Q: The target is an SRPBCC family protein from Gammaproteobacteria, possibly just one domain of it: MPSKQPTTERSRRHFEREQRIRAAPAAVFPLLCPVREYDWIPEWECRLVYTKSGIAESGCIFQTDREADDGIDTWVISRHEPNRAIAFVRVNKLRVMLYEIELEPLGEDASRLTWRQTVTALDERGDRHVDALREEDFAQTVAKLEALLNDYLG

The starting binder is a nanobody, numbered sequentially along its chain: QVQLQESGGGLVQAGGSLRLSCAASERTDGVLYIGWFRQGPGKEREFAAAIRWKFGITYYADSVKGRFTISRDNDKNTVYLQMNSLKPDDTAVYYCAARPPPTYTGRFAPDAFQYWGQGTQVTVSS

Modelled complex:
Amino acid sequence: MPSKQPTTERSRRHFEREQRIRAAPAAVFPLLCPVREYDWIPEWECRLVYTKSGIAESGCIFQTDREADDGIDTWVISRHEPNRAIAFVRVNKLRVMLYEIELEPLGEDASRLTWRQTVTALDERGDRHVDALREEDFAQTVAKLEALLNDYLG
Amino acid sequence: QVQLQESGGGLVQAGGSLRLSCAASERTDGVLYIGWFRQGPGKEREFAAAIRWKFGITYYADSVKGRFTISRDNDKNTVYLQMNSLKPDDTAVYYCAARPPPTYTGRFAPDAFQYWGQGTQVTVSS
Repeated sequence: MPSKQPTTERSRRHFEREQRIRAAPAAVFPLLCPVREYDWIPEWECRLVYTKSGIAESGCIFQTDREADDGIDTWVISRHEPNRAIAFVRVNKLRVMLYEIELEPLGEDASRLTWRQTVTALDERGDRHVDALREEDFAQTVAKLEALLNDYLG
Repeated sequence: QVQLQESGGGLVQAGGSLRLSCAASERTDGVLYIGWFRQGPGKEREFAAAIRWKFGITYYADSVKGRFTISRDNDKNTVYLQMNSLKPDDTAVYYCAARPPPTYTGRFAPDAFQYWGQGTQVTVSS
């Protein structure tokens, strides 16, 4: 048992943004995959740890090591619903991120993607990291990914 | 499968320059990186430079940054390594190599690369 009164309140941030992608969900969803992201994210790099199918699936594990992420992130795909949703638990020493993408059709040839990110600090250093996160930085990231997806899909 | 053939090796004086070429025999659609490794006398094979094929992004080992430039011909399946300011320590067999997805090892670990050329000798005299 912890011996001190934990605050219920490790730093925690919620972000949500939408994208409009010029392809139907069936064309977009397969691209949301650590193997397929090599095709459309120019600087994407990961190390696969486990996948039975060789691509994204529930329970797939991979790692990224990006300077902006403050160390190595381990990713677990926690939800994989073809053409509808994918979710990740993304963790490093400082924080846990719950990362969700939901897809909705917009007629026959377009999709609305909703990106949600919930970040919770693991300790006092994590608190500083999470407190520094800005909604505008998330929005810029989502907009960049929107442009990259639309450029790839054409 | 991708077949790789190096050319352009030879003897050069320290401070000189040399350009290596690597011709790929077929389409490289499934290849993420094409690059160069080198193996000096008594040393392990080490990464020198690579190009992210689709996007043209280049990567260099610290030991060659600023001296070596990797490039590709957009219309041919050919990669070049321009080596300037050569040092005796650059003496090695240079191997062209290509990496397809997926990988379970490091980005530029030799084990991540599936396709290899036979190598071309570069000797830098003092």

Where do they meet?

A: On a stretch of the target that runs from helical residues V35, Y38, D39 and W40, through a loop carrying P42 and E45, into a strand with R47, L48 and V49. Every structure and binding effect here is a computed estimate, not a measurement.

In the binder's CDR1, L32 rests on target Y38 and Y33 hydrogen-bonds to E45. In CDR2, R52 and K54 hydrogen-bond to the backbone of target Y38 and D39 respectively, F55 covers D39, W40 and P42, and I57 leans on P42. In CDR3, R99 forms a salt bridge with target E45, R107 lies against that same glutamate, and P102 touches V35 and L48. Binder T103 makes a backbone-to-backbone hydrogen bond with target L48, while Y104 lies over L48 and V49.

Q: With that as the template, the design each mutant must beat, does Y33→N/F55→Y/R99→D bind more tightly or more loosely?

A: Far more loosely, by prediction, with no reliable pose. Aspartate at binder 99 replaces a salt bridge with a like charge near target E45, and the short N33 may not reach that glutamate. Both are plausible causes, though the hydroxyl added at 55 could contribute too.

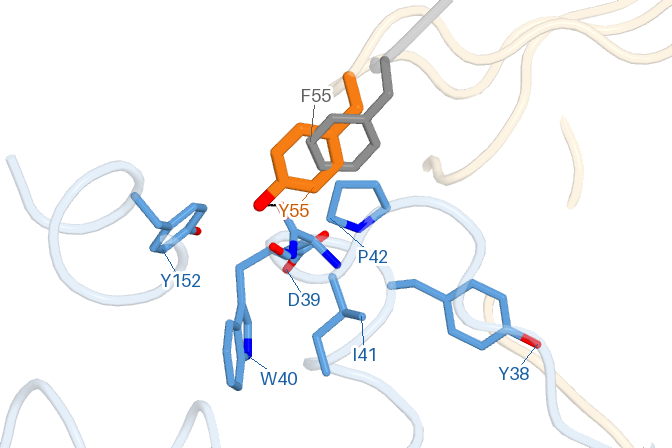
Binder F55→Y beside target D39, W40 and P42, with the old side chain gray, the new one orange and target residues blue. Only one of the repeated predictions is pictured each time, with dashes for its possible hydrogen bonds; the text goes by what most predictions agree on, which may be fewer bonds.

Q: Briefly: T105→S/R107→Q and binding?

A: Predicted to improve it, so this becomes the template. Binder S105 grazes target R47 as threonine did, and Q107 lies against E45 as arginine did, so a charge seems unnecessary there. Binder R52 gains a hydrogen bond to the backbone of target P42. That may help, but neither mutation can be credited alone.

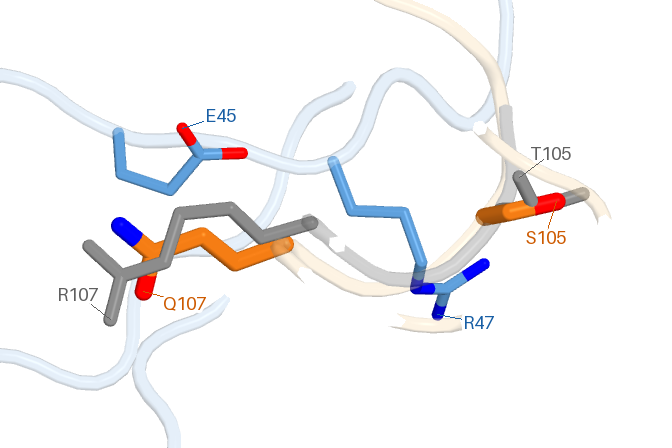
Binder R107→Q and T105→S with target E45 and R47.

Q: Would Y33→R/F55→L/Y104→H strengthen the grip?

A: No, the modelled grip is much weaker, and the binder cannot be placed with confidence. Three aromatic contacts change at once: Y33 to target E45, F55 to the patch around P42, and Y104 to L48 and V49. Arginine might seem a natural partner for E45, but any benefit is invisible in this combination.

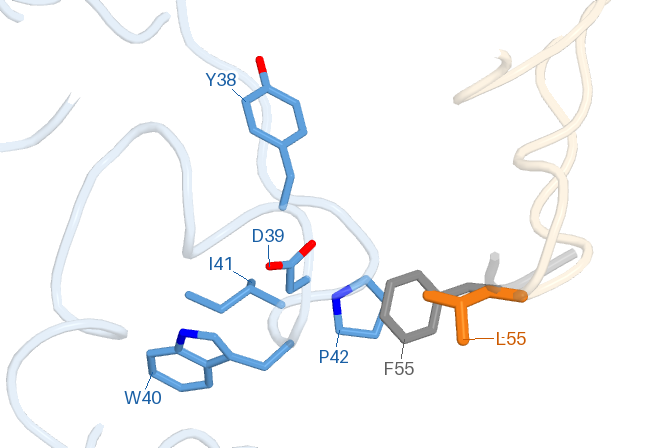
Binder F55→L, overlaid on the template's pose, near target D39, W40 and P42.

Q: Is Y59→I/S105→Y tighter or looser than the template?

A: Much looser in the prediction, with no dependable pose. Binder Y59 has no steady target contact and S105 only brushes target R47, so lost contacts explain little. Tyrosine may be too bulky at 105, or Y59 may support the binder's own structure.

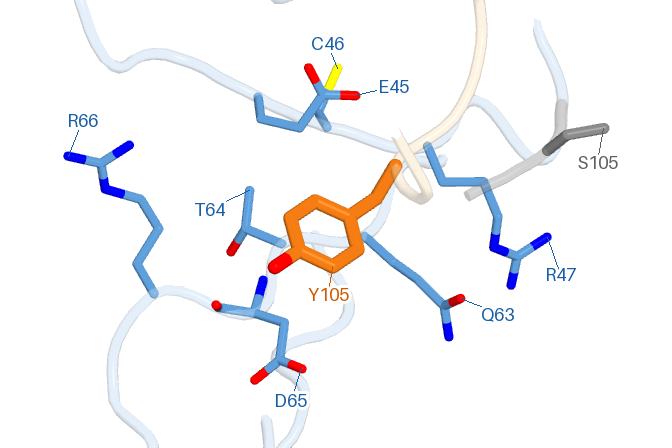
Binder S105→Y, superimposed on the template's pose, with target E45, C46, R47 and nearby Q63 to R66.

Q: And F55→L/Y104→V, in short?

A: Predicted to impair binding severely, leaving the pose uncertain. Both replacements are hydrophobic, but they lack the broad rings that cover target W40 and P42 on one side and L48 and V49 on the other. Greasiness alone is apparently insufficient at one or both positions.

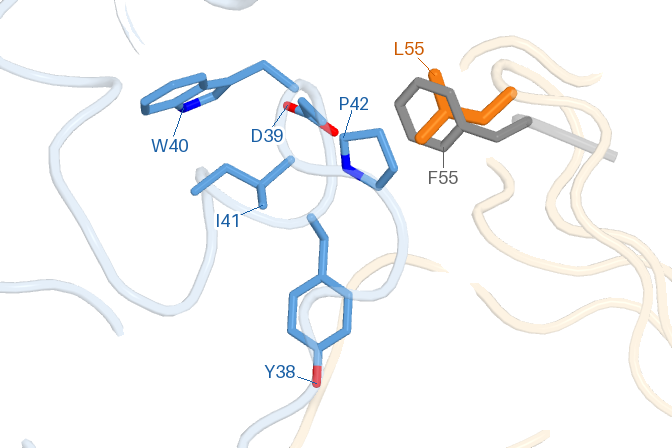
Binder F55→L among target residues Y38 to P42.

Q: Would Y104→R/G106→P give a firmer hold?

A: No, a far weaker one is expected. Where tyrosine sat on target L48 and V49, binder R104 only skims them and R47. Position 106 goes from no steady contact to brushing R47, and binder T103 loses its backbone bond to L48. Arginine probably suits this nonpolar patch poorly, and proline may deny the loop a shape that glycine allows.

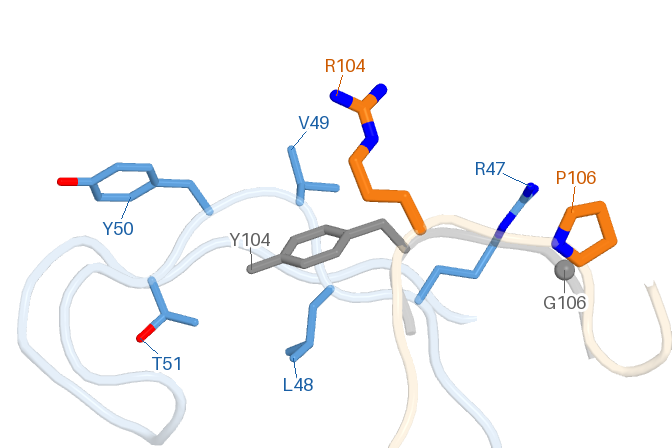
Binder Y104→R and G106→P along target R47, L48 and V49.

Q: Which way does K54→E/F55→Y/I57→L move binding?

A: Toward far looser, as computed, and no convincing pose emerges. Binder K54 donates a hydrogen bond to the backbone of target D39. Glutamate cannot do that, and it brings negative charge near an aspartate. The milder changes at 55 and 57 may also disturb the fit around target P42.

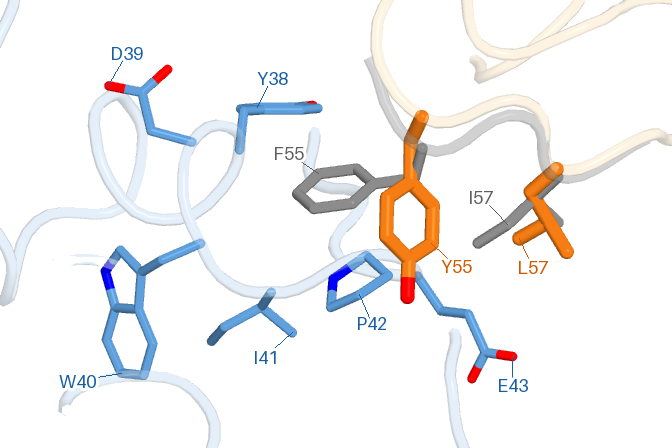
Binder F55→Y and I57→L, laid onto the template's pose, with target W40, P42 and E43.

Q: What is the effect of Y104→W/Q107→R?

A: It impairs predicted binding. Binder W104 still covers target L48 and V49, and R107 still lies against E45, but binder R52 loses its bond to the P42 backbone. Either that loss or an imperfect fit of the larger ring could be responsible.

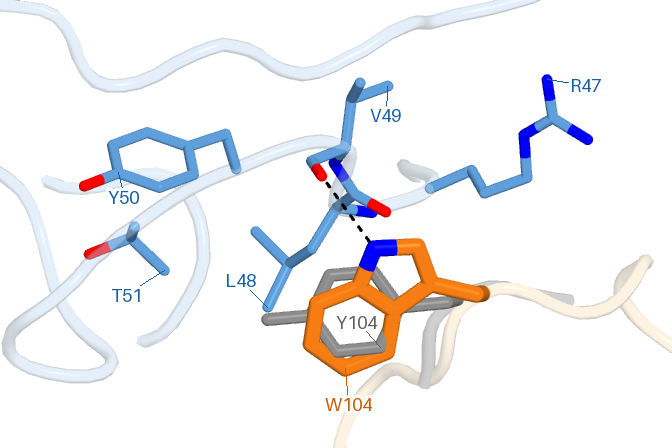
Binder Y104→W beside target R47, L48 and V49.

Q: Would K54→S/F55→D/S105→Y strengthen binding?

A: No, it is predicted to weaken it greatly, with no trustworthy pose. Serine is probably too short for the bond binder K54 makes to target D39, and D55 puts a carboxylate where a ring meets D39, W40 and P42. Tyrosine at 105, near target R47, is again a possible burden.

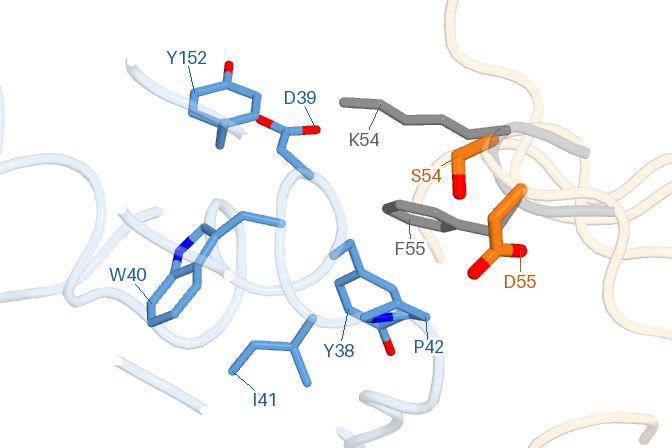
Binder F55→D and K54→S, placed on the template's pose, with target D39, W40 and P42.

Q: Does F55→I/Y104→E bind more tightly or more loosely?

A: Far more loosely, the prediction says, and its placement is unresolved. Isoleucine offers target W40 and P42 a branched chain instead of a flat face, while glutamate brings charge to nonpolar L48 and V49. Either could spoil the fit.

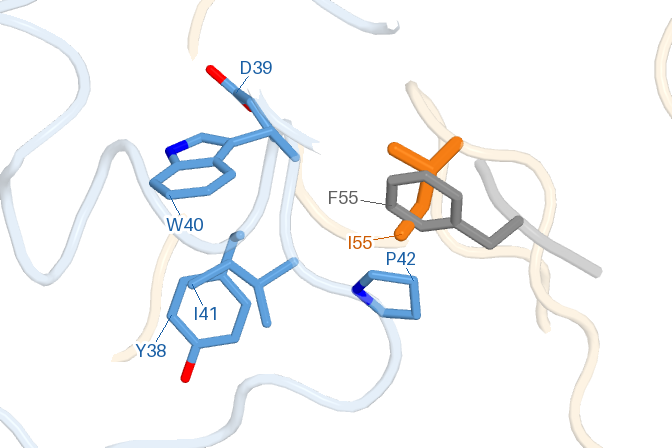
Binder F55→I next to target residues Y38 to P42.

Q: In brief, I57→K/P102→Y?

A: A large predicted loss, with no credible pose. In the template, binder I57 rests on target P42, and P102 on V35 and Y38. Lysine adds charge at a nonpolar contact, and tyrosine replaces a compact, rigid residue with a bulky one. Their effects cannot be separated.

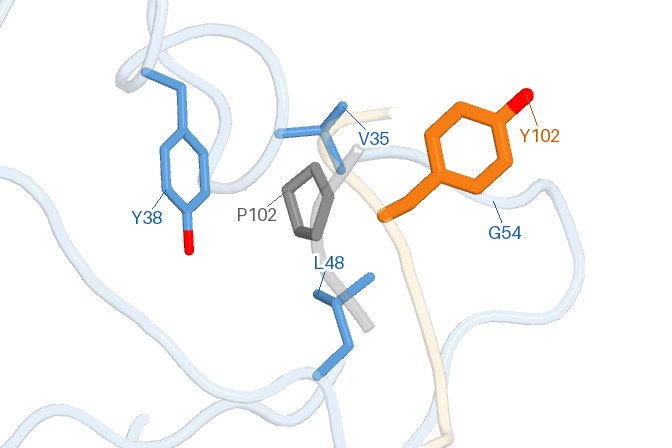
Binder P102→Y with target V35, Y38 and L48.

Q: Would P100→V/S105→T/Q107→R tighten the grip?

A: No, predicted binding stays roughly where it was, and the template is kept. Binder 100 has no steady target contact either way, 105 still grazes R47, and 107 still meets E45. Elsewhere, binder I57 picks up target E43, and T103 picks up Y38 and a hydrogen bond to the C46 backbone. Binder R52 loses its bond to P42, and Y104 slips off V49. Since this undoes the earlier favorable pair at no net cost, V100 may be compensating, perhaps through loop shape.

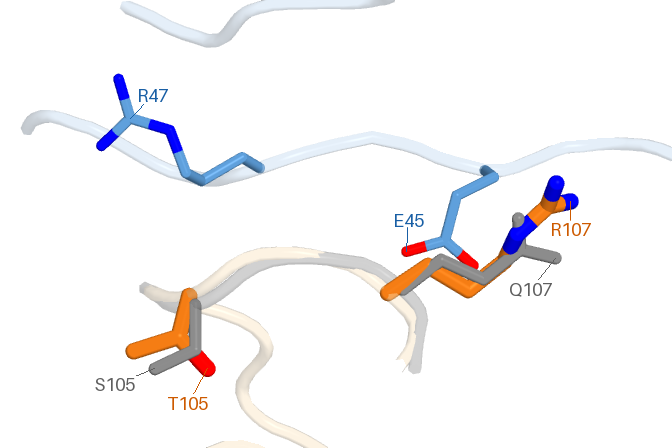
Binder Q107→R and S105→T with target E45 and R47.

Q: Tighter or looser with L32→Y/Y33→V?

A: Much looser, as modelled, without a reliable pose. Valine cannot make the hydrogen bond from binder 33 to target E45, and a tyrosine at 32 may crowd target Y38 where leucine fits.

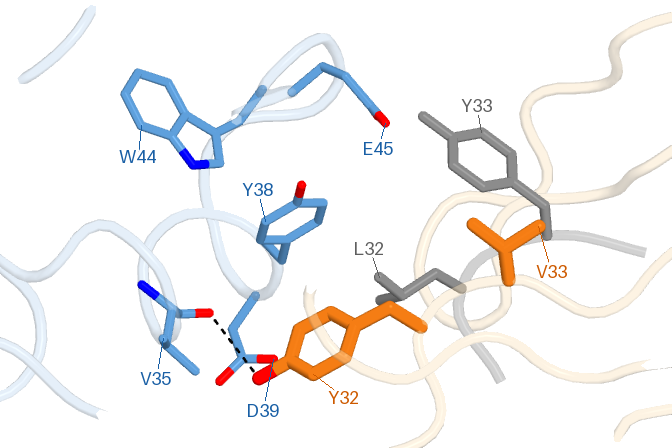
Binder L32→Y and Y33→V near target Y38, W44 and E45.

Q: What does R99→K/P102→F do to binding?

A: Impairs it, by prediction. Binder K99 keeps the salt bridge to target E45. F102 retains proline's contacts with V35 and Y38, reaches C46 and L48, and hydrogen-bonds to Y38 through its backbone. Binder L32 also gains contact with E45, R52 with E43, and K54 a salt bridge to D39.

However, binder R52 loses its bond to the Y38 backbone, F55 leaves D39, and T103 loses its backbone bond to L48. The rearrangement seems to cost more than the new contacts repay.

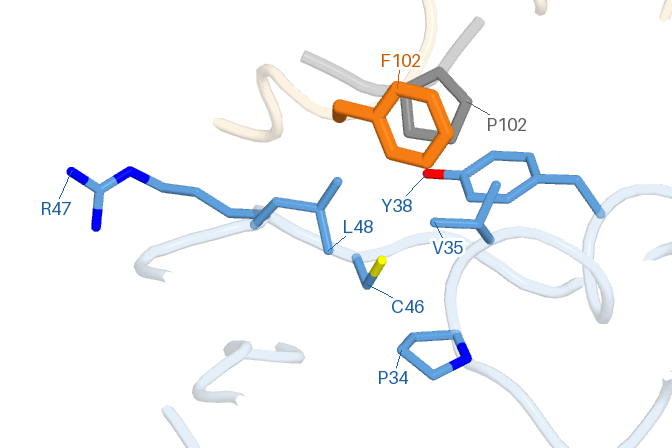
Binder P102→F with target V35, Y38, C46 and L48.

Q: Would Y59→H/Y104→R strengthen the hold?

A: No, the computed hold is far weaker. Binder 59 still has no steady target contact. R104 keeps target L48 but not V49, and binder Y33 loses its hydrogen bond to E45. Both mutants with R104 fare badly, which points to the arginine, although neither tests it alone.

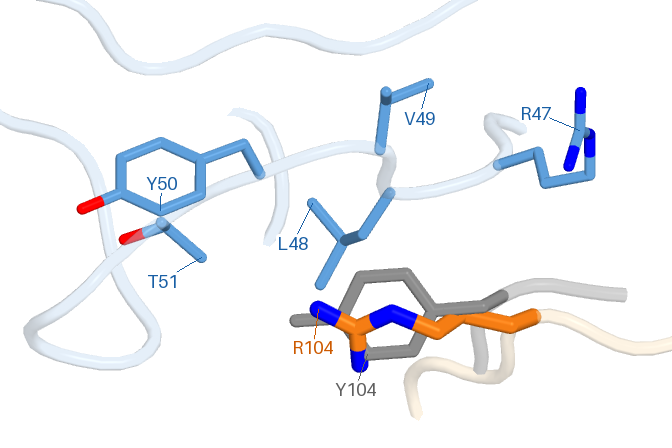
Binder Y104→R against target R47, L48 and V49.

Q: Does L32→I/R99→K bind more tightly or more loosely than the template?

A: More tightly, according to the prediction, and it becomes the template. Binder I32 rests on target Y38 as leucine did, and K99 preserves the salt bridge to E45. The contacts do not explain the gain. Lysine is evidently tolerable at 99, which makes F102 the likelier problem in the earlier pairing.

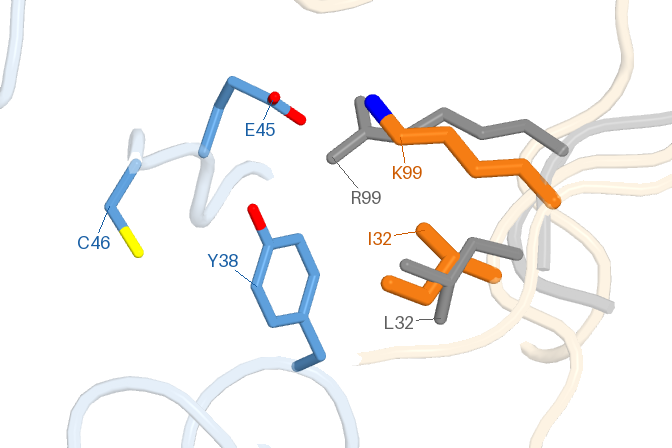
Binder R99→K and L32→I with target Y38, E45 and C46.

Q: Briefly: K99→R/P100→V/P110→V?

A: Predicted to improve binding, so all three are carried forward. Binder R99 keeps the E45 salt bridge and adds a hydrogen bond to target Y38, as arginine's broad head group can serve two partners. Binder R52 gives up a bond to the W44 backbone. Positions 100 and 110 have no steady target contact before or after, so any benefit from removing the prolines is presumably indirect. No single mutation can claim the gain.

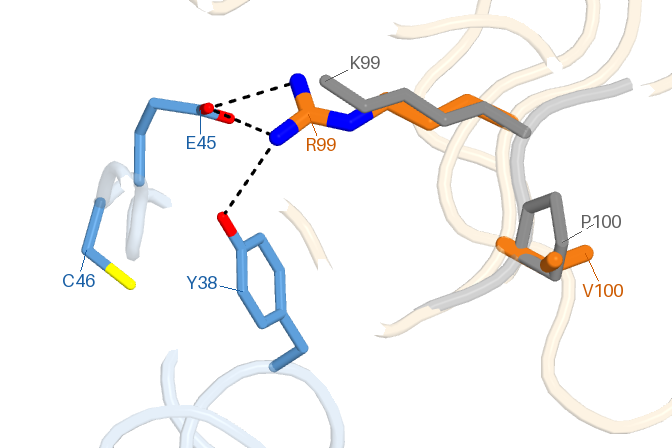
Binder K99→R and P100→V with target Y38, E45 and C46.

Q: Which design comes out best overall?

A: That last mutant, which has a confident modelled interface and far better predicted binding than the start. Its net mutations are L32→I/P100→V/T105→S/R107→Q/P110→V, giving this sequence: QVQLQESGGGLVQAGGSLRLSCAASERTDGVIYIGWFRQGPGKEREFAAAIRWKFGITYYADSVKGRFTISRDNDKNTVYLQMNSLKPDDTAVYYCAARVPPTYSGQFAVDAFQYWGQGTQVTVSS

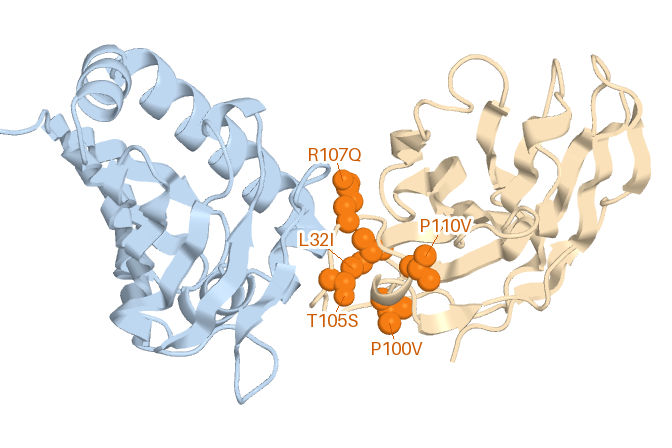
The whole final complex, with the target pale blue, the binder pale orange and side chains that differ from the start as orange spheres.

Q: What does this target want from a binder?

A: The predictions favor meeting target E45 with a positive side chain at binder 99, arginine or lysine, and a hydrogen bond from Y33, while neutral Q107 suffices alongside. Around target Y38, they favor an aliphatic residue at binder 32. The target's exposed backbone takes hydrogen bonds from long donors: binder R52 at Y38, I41 and P42, and K54 at D39. Binder F55 supplies a flat nonpolar face over target D39 to P42, with I57 beside it. At the strand, binder T103 pairs with the backbone of target L48 and Y104 lies against that residue, while P101 touches V35.

They disfavor acidic residues at binder 54, 55, 99 and 104, bulky rings at 102 and 105, and arginine at 104. Every mutant that replaces Y33, F55 or Y104 is predicted to bind worse. Because mutations always come in groups, these preferences are inferences, but the pattern favors keeping those aromatic anchors and making modest changes around them.